Scientist: The target is a bacterial MaoC-like domain-containing protein, with this sequence: MASAKETFAALTIGKKVEVHKTVGETDIYLFAGITGDFARNHVDEEFMRRTRYGRRIAHGALLVGYMSRASTEICAGLDGTIVSYGFEKIRFPAAAFIGDTVTVTYEIVERDEVAMKAFSRVTCTTQHGDVVAVATHILKVVE

The starting design is a 78-residue minibinder: GEALGLLSPEFKEKFKRLASEELAKVDTDAEAEDVLTPLLFKGWGKGEVKVSLDELLPVTDDIIEYYMPIFRARKAAQ

A model of the two together, with the target as the first chain:
């Protein structure tokens, strides 16, 4: 087993992954079902047709779930215990719609050697270049 | 404010054009604010604004503060 220090050493500045996910209607209704968040914005197409969005939009929190998937990928092959310590400054600058393919770009940009934390820039973009979610994600290596 | 200084002259010029186009399509303050932020983030995502996310967030506030009086003046003239 790699030590916590050895595991943390692998989380280097510049390490990056991209993951892709098309937003399915199934994604939205499964997320709504799990969380109970059936807000009209996500499930009522006729209501949303009358808004400036024109269509149902994905939950912001669903997009954070896609960010979490990317964090799993950046840890692929590592032996130690790595946990999600938190997300900071989450913003949803534009809406993601059913049928959009979201690319999550996850890049380690800062390290705290003492705390064994890696800070990553996380960006969700669509095939149209729209930024639909951003955050800083914090991974912590624990013993 | 000061955070607008983080934007290059080239990006400011592009943003001015794009913002003018989008603001012409909307009628309320809420709609206006909602179209400005995506434009900034799109430029950032393309690498046209080379700052950290922490640096970018105050820029969104400054963009809104700068453009909302312009938007309101235009609507008052209509």
């Amino acid at each position: 087993m790699a030590s916590a220090k050895e595991t943390f050493a692998a989380l280097t500045i510049g390490k990056k992954v991209e993951v892709h996910k098309t937003v399915g209607e199934t994604d939205i209704y499964l997320f709504a079902g799990i969380t109970g968040d059936f807000a009209r914005n996500h499930v009522d197409e006729e209501f949303m047709r009358r808004t400036r969005y024109g269509r149902r939009i994905a939950h912001g929190a669903l997009l954070v779930g896609y960010m979490s998937r990317a964090s799993t990928e950046i840890c692929a092959g590592l032996d130690g215990t790595i946990v999600s310590y938190g997300f900071e400054k989450i913003r949803f600058p534009a809406a993601a719609f059913i049928g959009d393919t979201v690319t999550v770009t996850y890049e380690i940009v800062e390290r705290d050697e003492v705390a064994m934390k890696a800070f990553s820039r996380v960006t969700c973009t669509t095939q149209h270049g729209d930024v639909v979610a951003v955050a800083t994600h914090i991974l912590k290596v624990v013993e | 404010g000061e955070a607008l200084g983080l934007l290059s002259p080239e990006f400011k010029e592009k943003f001015k054009r794009l913002a003018s186009e989008e603001l012409a399509k909307v009628d309320t303050d809420a709609e206006a604010e909602d179209v400005l932020t995506p434009l900034l983030f799109k430029g950032w995502g393309k690498g046209e604004v080379k700052v950290s996310l922490d640096e970018l967030l105050p820029v969104t506030d400054d963009i809104i503060e700068y453009y909302m009086p312009i938007f309101r003046a235009r609507k008052a003239a209509q």

How does it sit on the target?

Colleague: The predictions give it no reliable placement. Every structure and every shift in binding we discuss is computed, and none has been checked by measurement.

Scientist: In the model, does Leu53Tyr, in the binder's third helix, tighten or loosen the complex?

Colleague: It tightens the modelled complex greatly and becomes the incumbent. The binder now has a defined pose, with the tyrosine lying against the target's Lys89, Arg121, Val134 and Ala135 and hydrogen-bonding to the backbone of Lys89. Tyrosine offers a broad ring and a polar tip, which leucine lacks, and that combination plausibly anchors the binder where a strand meets a loop.

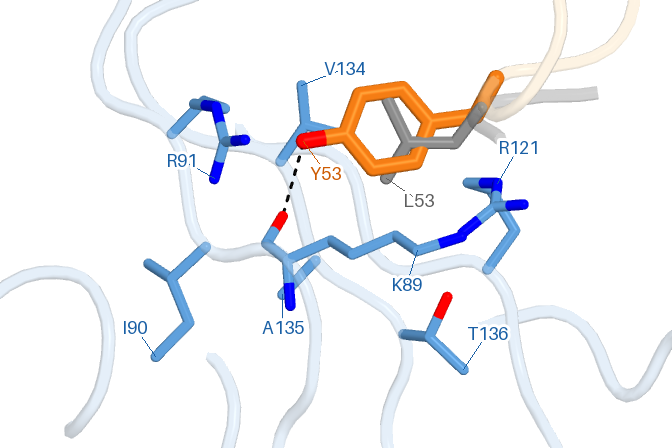
Leu53Tyr near the target's Lys89, Arg121, Val134 and Ala135, with the old side chain gray, the new one orange and target residues blue. These views use one predicted model apiece and draw its polar contacts as dashes; some don't hold up in repeat predictions, and the text doesn't count them.

Scientist: Should Gly45Val, in the second helix, go into affinity maturation?

Colleague: Yes, it is predicted to boost binding, and it carries forward. Glycine only grazes the target's Val131, whereas valine rests on Thr123, Thr125 and Val131, probably filling empty space over the strands. The binder's Trp44 also gains contact with Thr123, although its Asp34 and Thr37 lose their packing on the target's Arg52 and Pro93, respectively.

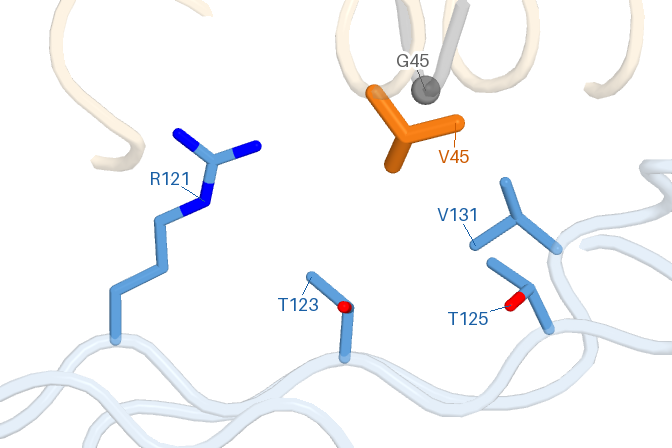
Gly45Val with the target's Arg121, Thr123, Thr125 and Val131.

Scientist: What would you expect Leu57His to do to binding strength?

Colleague: Probably weaken it, so the incumbent stays. This third-helix leucine lies against the target's Lys89, and histidine touches both Lys89 and Arg91. The extra contact doesn't account for the decline, but a polar ring may suit lysine's hydrocarbon stem less well than leucine does.

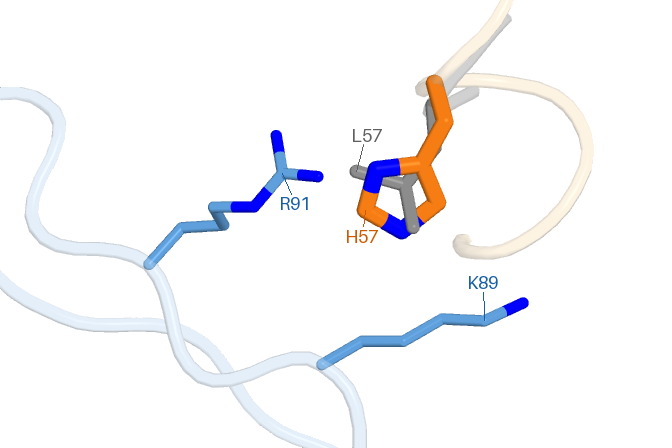
Leu57His beside the target's Lys89 and Arg91.

Scientist: Is Asp34Glu/Pro38Ala, both in the second helix, expected to enhance or reduce affinity?

Colleague: It is expected to enhance it, and both mutations join the incumbent. Aspartate already forms a salt bridge with the target's Arg52. The longer glutamate keeps it, packs against Arg52 and the target's own Tyr53, and hydrogen-bonds to that tyrosine. Proline at 38 brushes the target's Pro93, and alanine brushes Pro93 and Ala94. The binder's Thr37 regains Pro93, while its Val45 loses Thr123. Longer reach or a more regular helix without proline could each help, but the pair doesn't let us divide the credit.

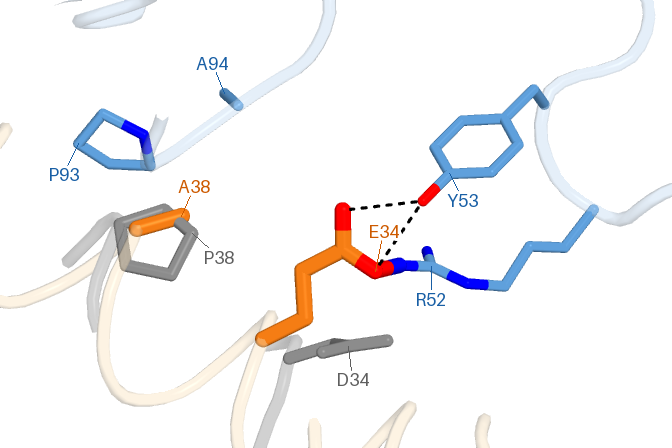
Asp34Glu/Pro38Ala with the target's Arg52, Tyr53, Pro93 and Ala94.

Scientist: If you tried Val59Ile, what would you anticipate?

Colleague: Essentially no change in predicted binding, so valine stays. Neither side chain at this third-helix position makes lasting contact with the target.

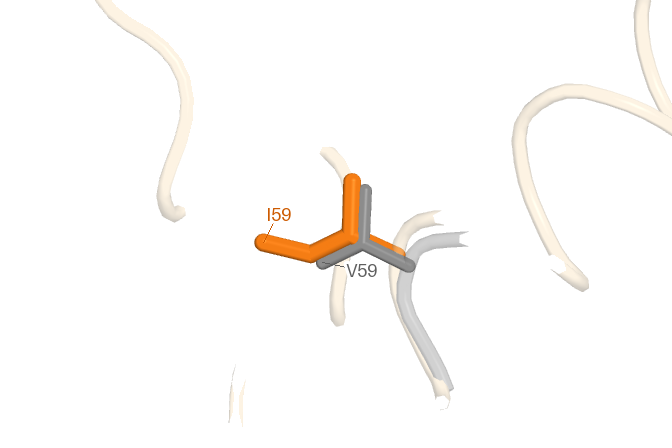
Val59Ile, with no target residue close enough to draw.

Scientist: Does Gly43Ser tighten or loosen the modelled complex?

Colleague: Neither, and the incumbent stands. Position 43 is in the second helix among residues that touch the target, yet neither glycine nor serine engages it steadily.

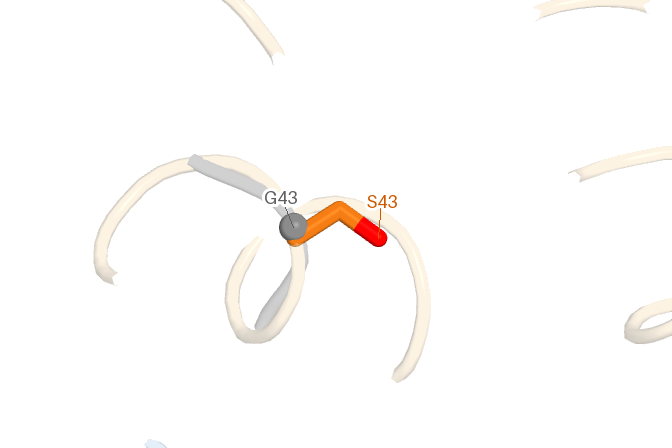
Gly43Ser, with no target residue within drawing range.

Scientist: Does Arg74Ala belong in the maturation round?

Colleague: It's optional, since predicted binding seems unaffected, and it isn't kept. Neither residue has a steady target partner this late in the third helix, so removing the charge appears to cost little.

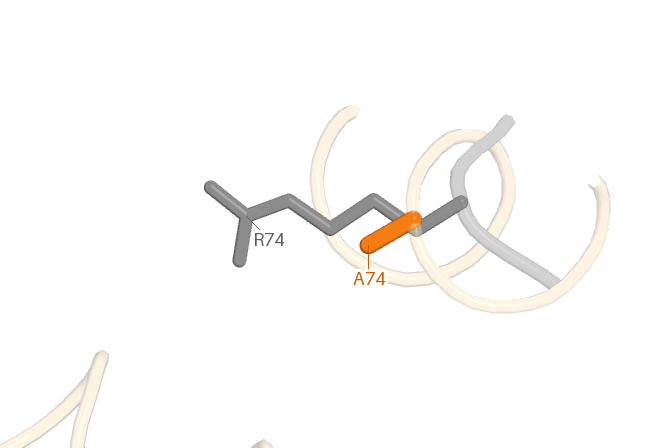
Arg74Ala, without any target residue near enough to show.

Scientist: What do you expect from Lys42Arg, in the second helix?

Colleague: Probably no real effect on binding, so lysine remains. Both side chains lie against the target's Gly129 and form a salt bridge with Asp130. Arginine adds a hydrogen bond to the backbone of His128 without evident benefit, which suggests either long, positive side chain serves this loop.

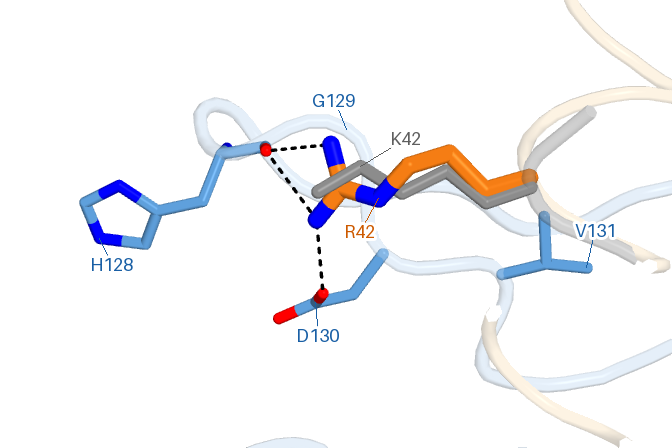
Lys42Arg beside the target's His128, Gly129, Asp130 and Val131.

Scientist: Would Met68Ile be affinity-enhancing or affinity-reducing?

Colleague: It is expected to be neither, and the incumbent is unchanged. It exchanges one hydrophobic residue for another in the third helix, with no persistent target contact before or after.

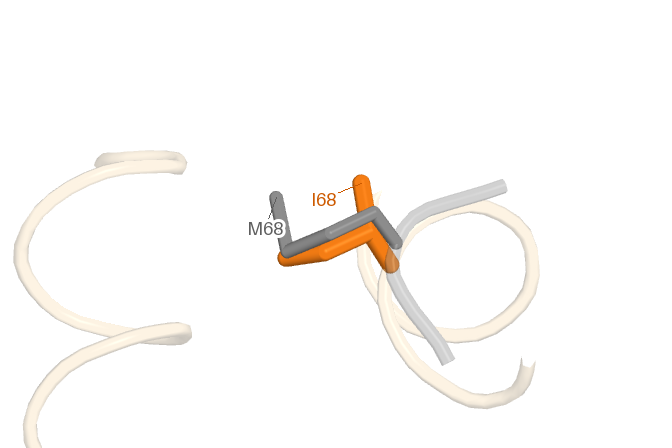
Met68Ile, with no target residue close enough to appear.

Scientist: What outcome would you anticipate with Thr60Val?

Colleague: About the same predicted binding, so it isn't adopted. Replacing a hydroxyl with a methyl leaves this third-helix position without a steady target contact. The binder's Val45 recovers its contact with the target's Thr123, to no apparent advantage.

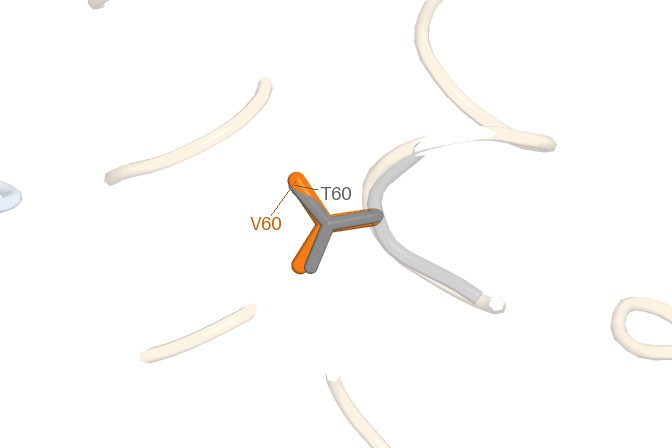
Thr60Val, with no target residue near enough to draw.

Scientist: Does Lys12Arg/Glu13Ala make the complex tighter or looser?

Colleague: Neither in the model, so we keep the incumbent. One mutation preserves a positive charge and the other removes a negative one, but both are in the first helix and have no stable hold on the target in either form.

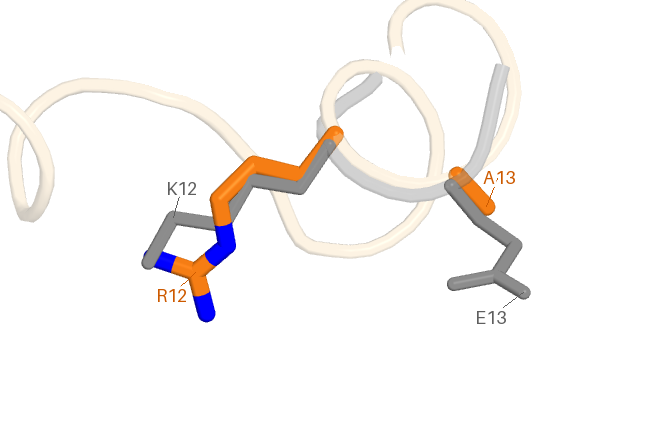
Lys12Arg/Glu13Ala, with no target residue in drawing range.

Scientist: Should Phe41Ser go forward into maturation?

Colleague: No, it is predicted to undermine binding severely. The incumbent's phenylalanine reaches from the second helix onto the target's Pro93, Val131 and Val134. With serine, the binder no longer has a dependable pose. A small polar side chain presumably cannot cover that hydrophobic patch, which points to Phe41 as a central anchor.

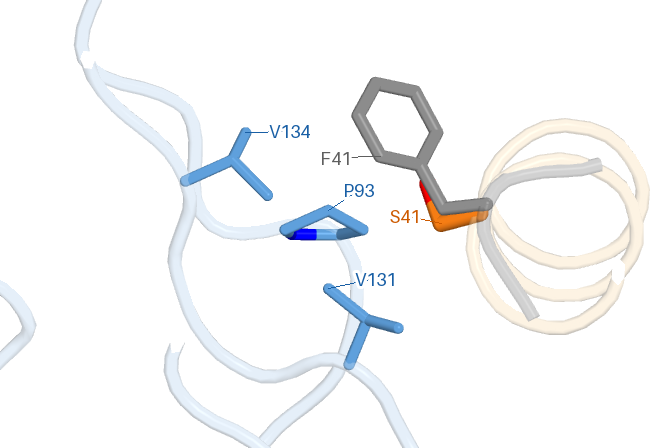
Phe41Ser with the target's Pro93, Val131 and Val134.

Scientist: What would Lys12Arg/Ile63Val do to binding, if anything?

Colleague: Probably nothing, and neither mutation is retained. Position 12 in the first helix again finds no lasting target partner, and position 63 in the third has none with either isoleucine or the smaller valine.

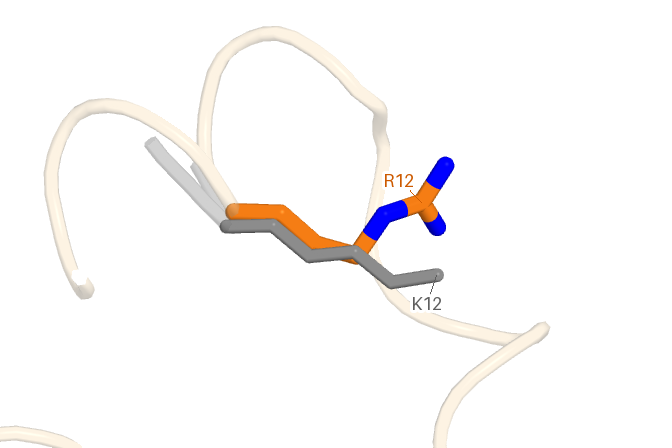
Lys12Arg, with no target residue close enough to show.

Scientist: Is the binder's Tyr53His expected to raise or lower affinity?

Colleague: It is expected to lower it sharply, so tyrosine stays. Histidine keeps the hydrogen bond to the target's Lys89 backbone and the packing on Lys89, Val134 and Ala135, and adds a hydrogen bond to Thr136. Elsewhere, the binder's Lys42 gains packing on Asp130, Val45 gains it on Thr123, and the Trp44 backbone bonds to Arg121, while Glu34 loses its packing on the target's Tyr53. These contacts don't explain so large a drop. Since leucine also fares poorly here, the site may need tyrosine's larger aromatic surface together with its hydroxyl.

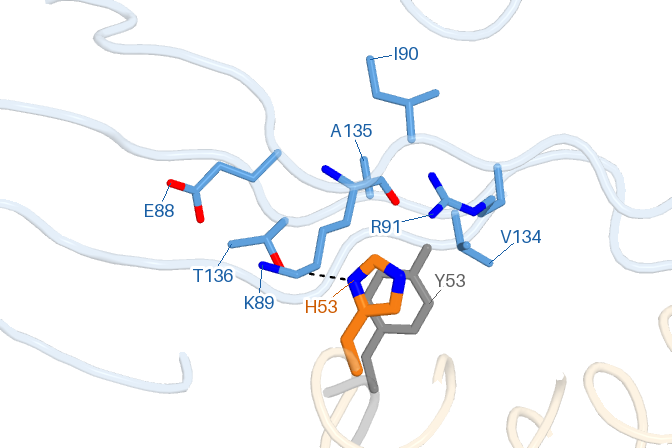
Tyr53His among target residues including Lys89, Val134, Ala135 and Thr136.

Scientist: If you tried Glu34Arg/Leu57Val, how would binding fare?

Colleague: I'd anticipate a steep decline, so the incumbent holds. Arginine at 34 still hydrogen-bonds to the target's Tyr53, but loses the salt bridge with Arg52 and the packing on both residues. The shorter valine at 57 leaves the target's Lys89 and only skims Arg91. Like charges facing each other and the lost leucine contact could both contribute, though their shares can't be separated.

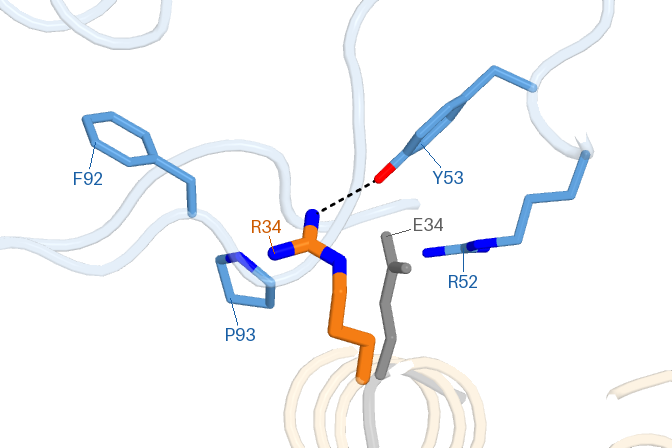
Glu34Arg with the target's Arg52, Tyr53, Phe92 and Pro93.

Scientist: In the model, does Glu34Lys/Trp44Arg tighten or loosen the complex?

Colleague: It loosens the modelled complex drastically and is set aside. In the incumbent, Glu34 pairs with the target's Arg52 and bonds to its Tyr53, while Trp44, also in the second helix, covers Arg121, Thr123 and Val134. The mutant has no trustworthy pose from which to read new contacts. Each mutation would put a positive charge near a target arginine, and one also removes a broad ring, so either or both could be responsible.

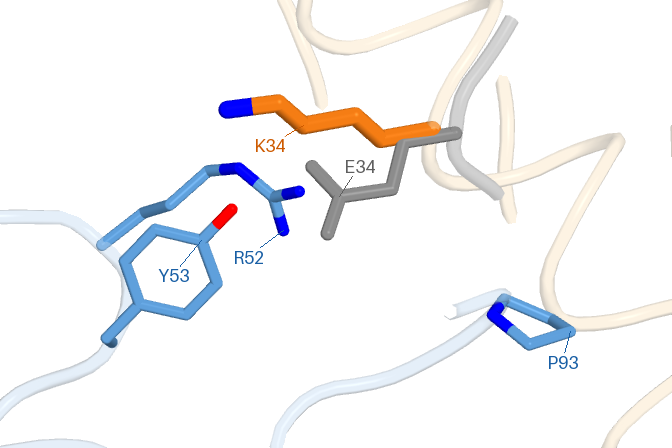
Glu34Lys laid onto the incumbent's pose, with the target's Arg52, Tyr53 and Pro93.

Scientist: Which design comes out best overall?

Colleague: The one carrying Asp34Glu/Pro38Ala/Gly45Val/Leu53Tyr. It has a confidently modelled interface and is predicted to bind far better than the start. Its sequence is: GEALGLLSPEFKEKFKRLASEELAKVDTDAEAEEVLTALLFKGWVKGEVKVSYDELLPVTDDIIEYYMPIFRARKAAQ

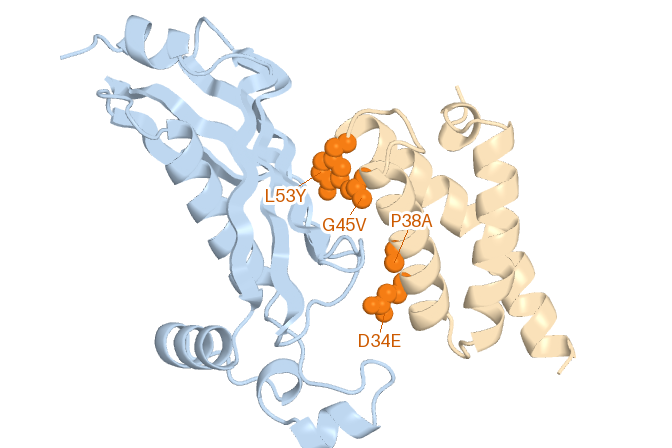
The whole final complex, with the target pale blue, the binder pale orange and side chains that differ from the start as orange spheres.

Scientist: So what does this target want from a binder?

Colleague: The predictions favor a hydrophobic center supplied by the second and third helices. The binder's Phe41 covers the target's Pro93, Val131 and Val134, and its Tyr53 lies on Val134 and Ala135 while bonding to the Lys89 backbone. Around them, Trp44 spreads across the strands, Val45 adds a compact side chain over Thr125 and Val131, Thr37 meets Pro93, and Leu57 lies along Lys89.

At the rim, they favor complementary charges: glutamate at 34 for the target's Arg52, which the binder's Glu31 also touches, lysine or arginine at 42 for Asp130, and Asp54 for Lys89. Positions 31, 37 and 54 were never varied, so their roles rest on modelled contacts alone.

The predictions argue against serine at 41, leucine or histidine at 53, and histidine at 57. Positive residues at 34 or 44, valine at 57 and proline at 38 are also suspect, though that evidence comes only from paired mutations. Changes away from the interface do little for predicted binding, and an extra hydrogen bond is no guarantee of a gain.